# Side-chain substitutions in a minibinder against 2-iminobutanoate/2-iminopropanoate deaminase

The target was the enzyme 2-iminobutanoate/2-iminopropanoate deaminase. Its site was a group of loops presenting charged side chains, exposed backbone and aromatic rings.

Target sequence: MKSILEVGNLKSNGHYAFATIHQNTVYVSGQFAINPETREKEFGPIEEETLQALKNVEMIVEAAGSKKEKILRMTLYISDIELWDKVDAVYTEFFGEHQPARTVVPTNELHFGFKIEIDAISYI

Starting binder, 90 residues: GFVEEIPDPEDRAIVETFSREDLRELASYLEEYRILFLSGEDPREERRAENRARRFFMRALRRAGVRLSRADASRLFNVVARAYRKALAQ

Predicted starting complex, target first:
């Protein structure tokens, strides 16, 4: 098993990897809207948080030797069910013709007060 | 100080309700966090410094009688920490 512990300017700060890799499968930890260049938490409208979190997932799968079109599974945790339509619009534009298996889970509070957290599974 | 660097007037007004003693102690926590954040070399210690500063900030909000959701308070902490770093970058 291989682990990705750094991506962009981010380094893991807890007991987790950004991704683990086993038998050509990549398991991506939940991503928030954290800017990988500045390392700042970028709170904002749900559309901006969604796009940043999606880009972070893409960056991690690329660091693992995969790519956006090889993402098999997406799980999106949203802090309020009312966010669904806006999240879906950004998500649909991000993936275009690619349609990973997907679950969207309405939660309550997410860590740090973010509105969305996204994990993924991809293949190399 | 750093309070003037808080961009949103409503956010700034909340922090201005803190006592002078709490503002001074908050600045001490924020300085420890800032040094580690700018370094980027010790992510675990940075996370610990952030948590200490955040915990003090939440206590200061309670002492000031400020009522915010946990999410809003967390967002405000990050605004304040960013403002502190900006104030010291001059």

The site comprised target residues K11–H15, T38–F43, E109, F112 and G113, which the binder met mainly with helices 2, 3 and 4. All structures and outcomes here were predicted by computation, and none was measured. Each mutant was made from the current lead, the best design up to that point, and compared with it. Residues belong to the binder unless identified as the target's.

## Helix 3 and its neighbours

R54P replaced a helix 3 arginine that lay near the like charge of target K41. The predicted effect was strongly negative. The mutant could not be placed reliably on the target. Proline lacks a backbone amide hydrogen and probably disrupted the helix, outweighing any relief of repulsion.

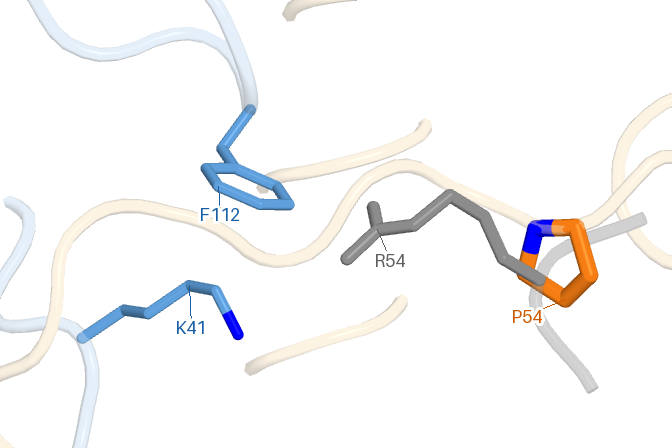
R54P laid onto the earlier design's pose, with the old side chain gray, the new one orange, and target K41 and F112 blue. These views use one predicted model apiece and draw its polar contacts as dashes; the text counts only contacts that most of the models share.

E45A removed a helix 3 glutamate that had no stable contact with the target. The mutant was superior by the score and became the current lead. A45 made no stable contact either, but R47 gained a hydrogen bond to the backbone of target N13, A71 settled against target E109, and R75 formed a backbone-to-backbone hydrogen bond with target F112. R70 lost its salt bridge to target E109. The benefit was presumably indirect, perhaps reflecting alanine's preference for helices.

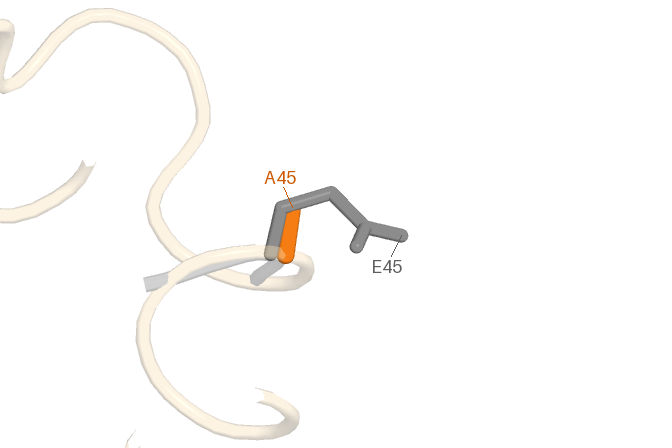
E45A, with no target residue near enough to draw.

R47M and R70E changed the arginine bonded to the backbone of target N13 and a helix 4 arginine that grazed target E109. The pair was inferior by the score. M47 lay against target N13 and F112 without the hydrogen bond, while E70 put a negative charge near target E109. Either change could have been responsible.

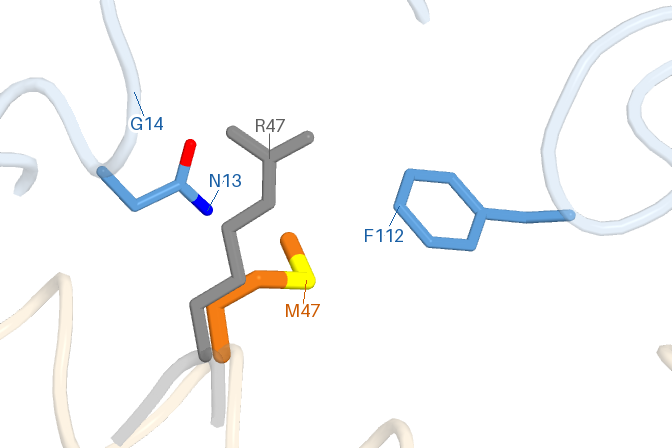
R47M with target N13, G14 and F112.

E41D shortened a loop residue at the edge of target K11, and E50L replaced the helix 3 salt-bridge partner of target K41. The predicted effect was neutral, and neither was kept. D41 stayed marginal and L50 only brushed target K41, suggesting that this salt bridge contributed little.

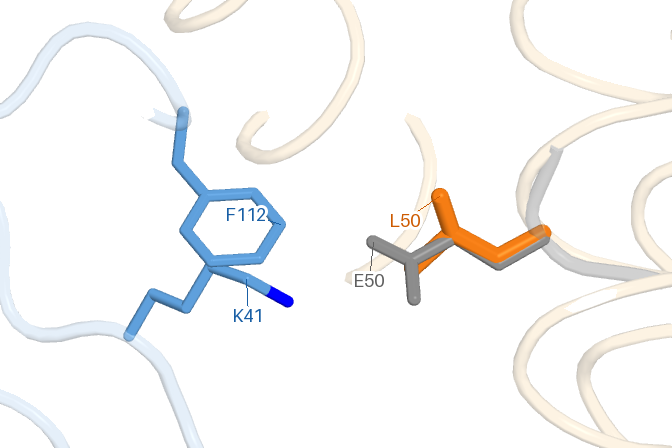
E50L with target K41 and F112.

P43H and R47Y altered a helix 3 proline resting on target K11, S12 and N13, and the arginine bonded to target N13. By the score, this mutant was far inferior. H43 reached target L10 and bonded to the backbone of target K11, but G40 lost its own bond to that residue. Y47 touched target N13 without a hydrogen bond. The bulky rings may have fitted this loop poorly.

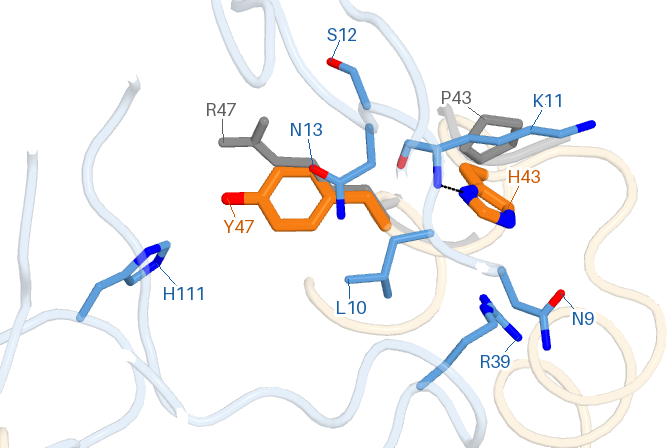
P43H and R47Y with nearby target residues, including L10, K11, S12 and N13.

## Contacts around target R39–K41

E46D and R85A changed the salt-bridge partners of target R39 and E40, on helices 3 and 4 respectively. Together they had a large negative predicted effect. No dependable binding arrangement emerged. Aspartate has less reach than glutamate and alanine has no charge, so both bridges may have failed, although their separate importance remained unknown.

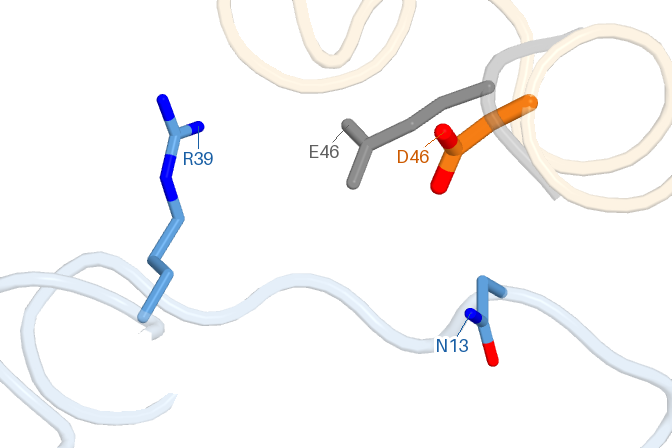
E46D with target N13 and R39.

Y33F removed the hydroxyl from a helix 2 tyrosine in slight contact with target K41. The mutant was level with the current lead and was set aside. F33 had no persistent target contact, so the hydroxyl appeared dispensable.

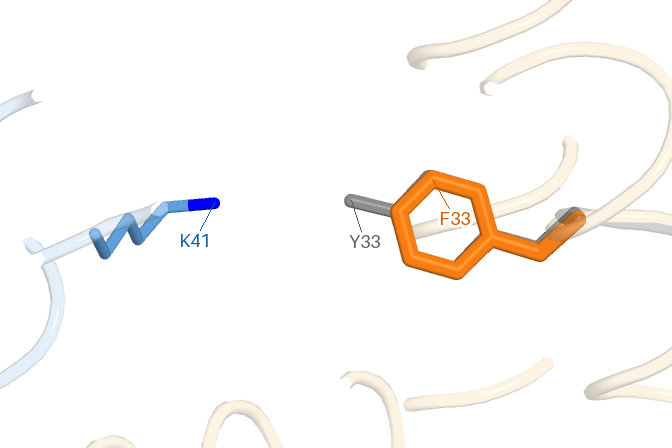
Y33F with target K41.

F37E was paired with R44H. F37, on helix 2, had lain against target R39 and E40 with a backbone hydrogen bond to the former; R44, on helix 3, had covered target N13 and G14 and bonded to the latter's backbone. The predicted effect was sharply negative. E37 formed a salt bridge with target R39 and H44 kept its packing, but both hydrogen bonds disappeared. The binder shifted, loosening helix 4 contacts with target E109 and F112. The new charge pair apparently could not replace what was lost.

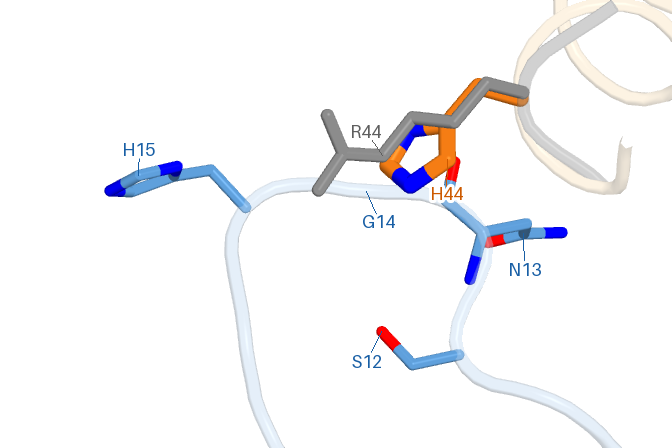
R44H with target S12, N13, G14 and H15.

## Positions outside the contact surface

L88A trimmed a helix 4 leucine that had no regular partner on the target. The predicted effect was negligible, and the substitution was not retained. A88 likewise made no lasting contact.

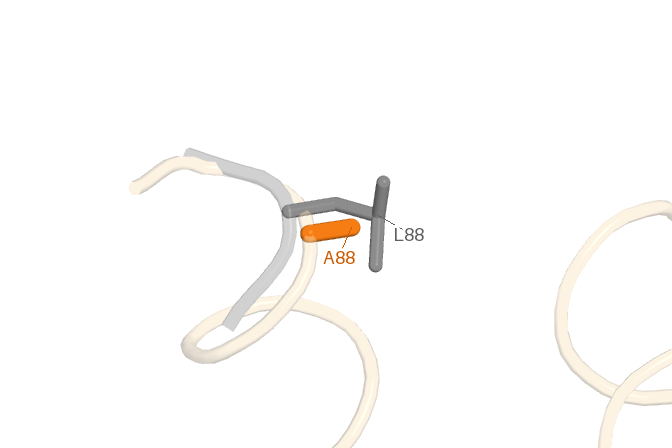
L88A, with no target residue within drawing range.

E16R reversed a charge on helix 1, also outside the interface. The mutant was comparable by the score, leaving the current lead in place. R16 found no stable partner on the target, which probably explained the indifference to charge.

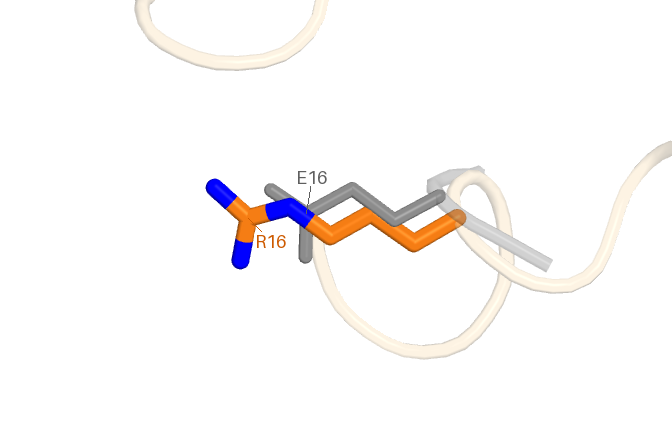
E16R, with no target residue close enough to show.

## Contacts around target N13 and F43

P43N and E50Q placed amides at the proline against target K11–N13 and the glutamate paired with target K41. The result was markedly inferior by the score. N43 bonded to the backbone of target S12, but the bonds from G40 to target K11 and from R44 to target G14 vanished. Q50 merely skimmed target K41 and F112. Since loss of the E50 bridge had been tolerated earlier, loss of the rigid proline was the likelier cause.

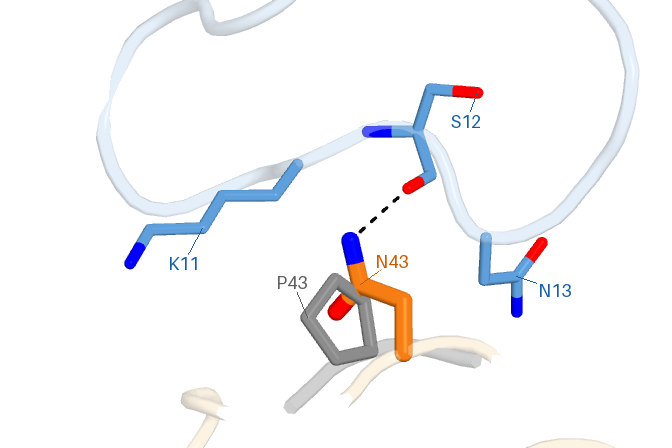
P43N with target K11, S12 and N13.

F37W enlarged the ring against target R39 and E40, while N78Y replaced a helix 4 asparagine that bonded to target K41 and touched target F43. The predicted effect was positive, and both substitutions entered the current lead. W37 reproduced the phenylalanine's contacts. Y78 gave up the hydrogen bond but spanned target K41, F43 and F112, and E50 lost its salt bridge. Packing against the target's aromatic rings plausibly supplied the gain, though N78Y was not tested alone.

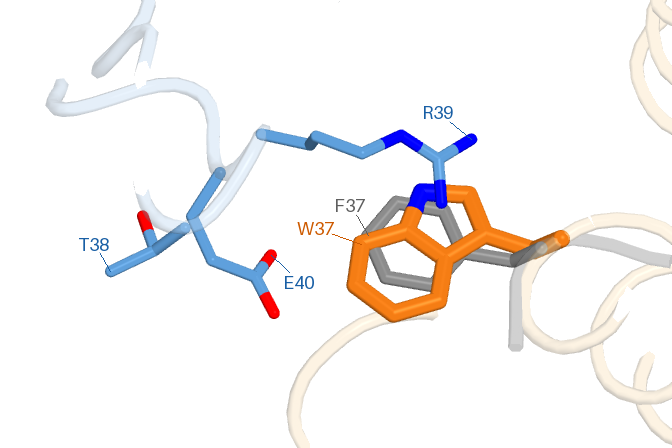
F37W with target T38, R39 and E40.

R44L and E46Y replaced the arginine bonded to target G14 and the glutamate paired with target R39. This mutant proved inferior by the score. L44 had no stable target contact, Y46 exchanged the salt bridge for packing on target N13, and P43 lost contact with target K11. These larger or less polar surfaces seemed poor replacements for directed polar bonds.

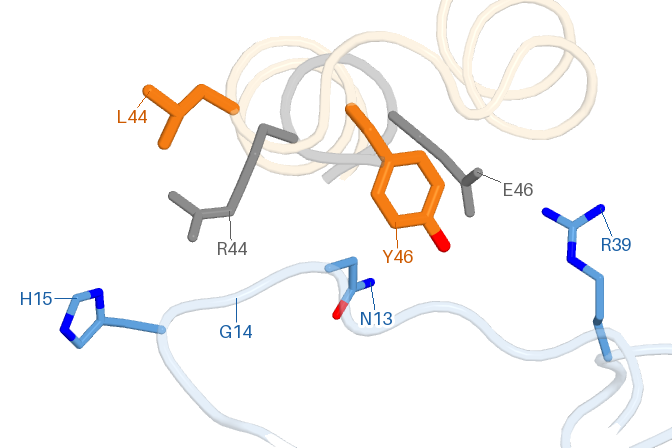
R44L and E46Y with target N13, G14, H15 and R39.

## Helix 4 and the adjoining contacts

L88A was tested in the new background, where the leucine still had no steady contact. Again the predicted effect was neutral, and L88 stayed. The alanine did not engage the target, consistent with a position of little importance to the interface.

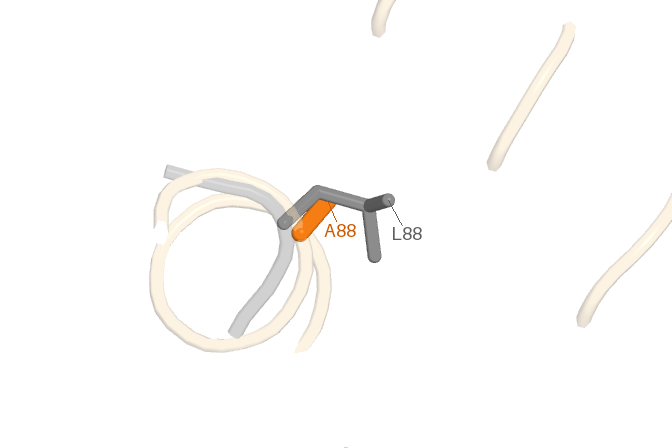
L88A, with no target residue near enough to appear.

A71S added a hydroxyl to the alanine against target E109, and Y78N reverted the tyrosine spanning target K41, F43 and F112. The mutant was far inferior by the score. S71 only grazed target E109 and G113, while N78 regained its bond to target K41 but lost target F112. Salt bridges from E50 to target K41 and from R70 to target E109 returned without compensating. This supported a role for helix 4 packing, without separating the two positions.

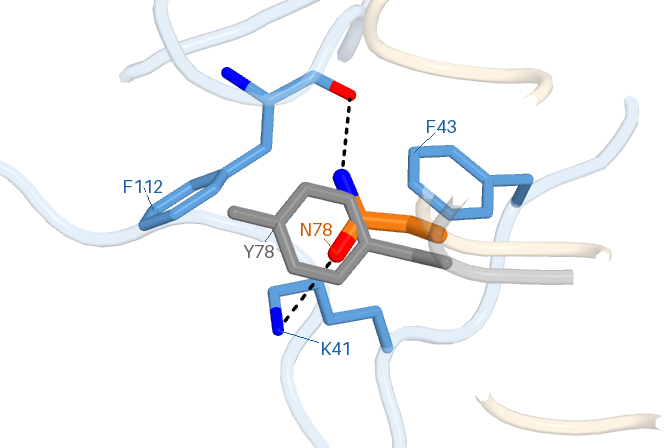
Y78N with target K41, F43 and F112.

R44N shortened the arginine on target N13 and G14, and A71Y enlarged the alanine beside target E109. Their joint predicted effect was negative. Y71 extended to target G113 and V79 met target F43, but N44 held no steady contact. P43 and R47 also lost packing, and E46 lost its salt bridge. The loosening of helix 3 probably outweighed the added contact on helix 4.

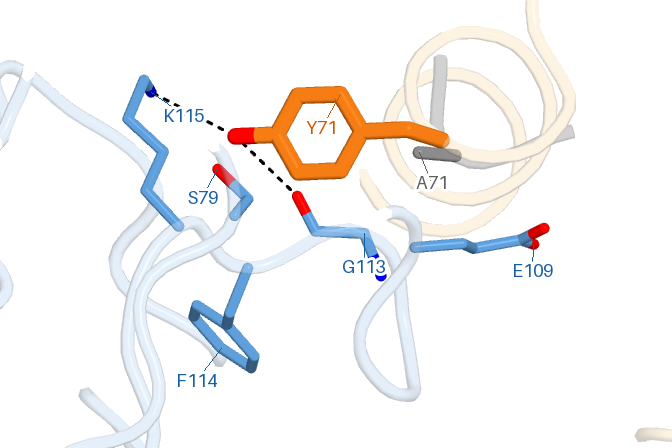
A71Y with nearby target residues, including E109, G113 and F114.

W37F restored the smaller ring against target R39 and E40, and E50A truncated a glutamate that by then only skirted target N13, K41 and F112. Superior by the score, this mutant became the current lead. F37 kept the tryptophan's contacts, and A50 made no stable ones. The contacts did not explain the gain, although replacing an unpaired charge with a helix-favoring residue may have helped.

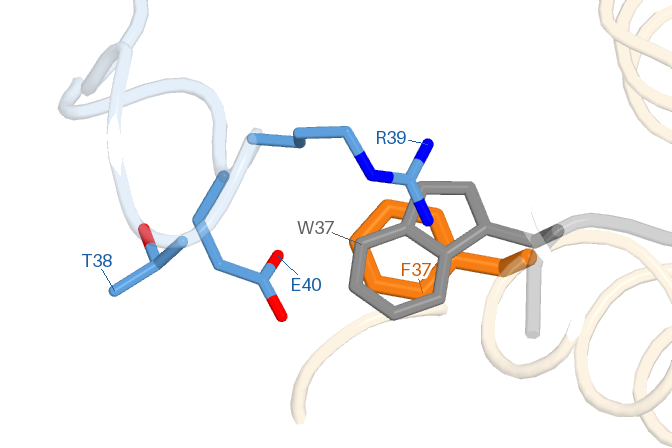
W37F with target T38, R39 and E40.

R44L and R82L replaced the arginine bonded to target G14 and a helix 4 arginine bridging target E40 and E42. The predicted effect was negative. L44 still touched target N13 and L82 touched target E40, but the hydrogen bond and salt bridges were gone. Nonpolar contact alone appeared insufficient at one or both positions.

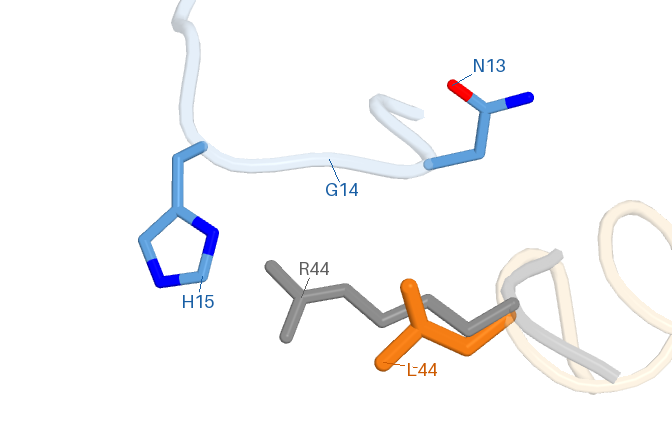
R44L with target N13, G14 and H15.

R75I and R82P both altered helix 4. R75 had rested on target F43 and shared a backbone bond with target F112, and R82 had paired with target E40 and E42. The mutant was inferior by the score. I75 contacted target F43 and G113 without the backbone bond, and P82 touched target E40 without salt bridges. These losses, possibly with distortion of the helix by proline, were the likely cause.

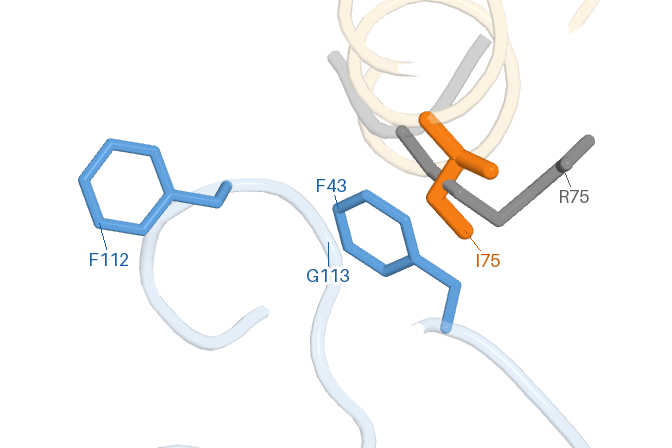
R75I with target F43, F112 and G113.

## The interface as a whole

The best design was the lead produced by W37F and E50A, which differed from the start by E45A, E50A and N78Y. It was far superior to the start by the score, and its interface was predicted with confidence.

Final binder sequence: GFVEEIPDPEDRAIVETFSREDLRELASYLEEYRILFLSGEDPRAERRAANRARRFFMRALRRAGVRLSRADASRLFYVVARAYRKALAQ

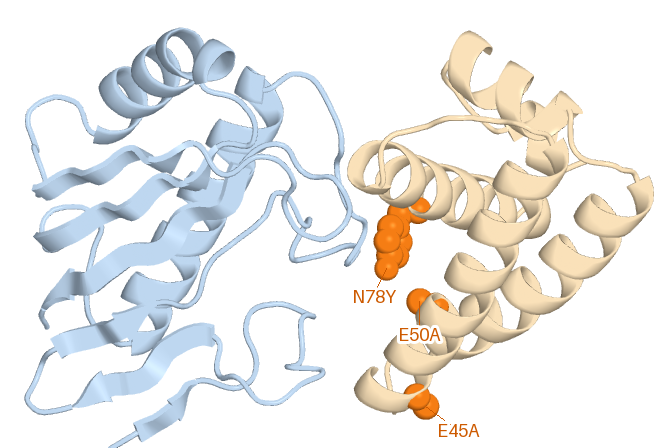
The final complex, with the target pale blue, the binder pale orange and side chains that differ from the start as orange spheres.

Along target K11–G14, the predictions favored proline at binder position 43 and arginines at 44 and 47 that could hydrogen-bond to the target backbone. At target R39–E42, they favored an aromatic ring at position 37 and complementary charges: E46 for target R39, and R82 and R85 for the neighbouring glutamates. Around target F43, E109 and F112, they favored close packing by helix 4, with tyrosine at 78, alanine at 71, and S74 and R75 bonded to the backbone of target F112. Alanine suited positions 45 and 50, while the substitutions at 16, 33 and 88 made little difference.

Most of these preferences were inferred from paired substitutions. Within that limit, the predictions argued against introducing proline within helices 3 and 4, replacing P43, or exchanging the long polar side chains at 44, 46, 47, 82 and 85 for shorter or less polar ones. They gave little reason to preserve salt bridges to target K41 or E109, both of which the best design met through packing.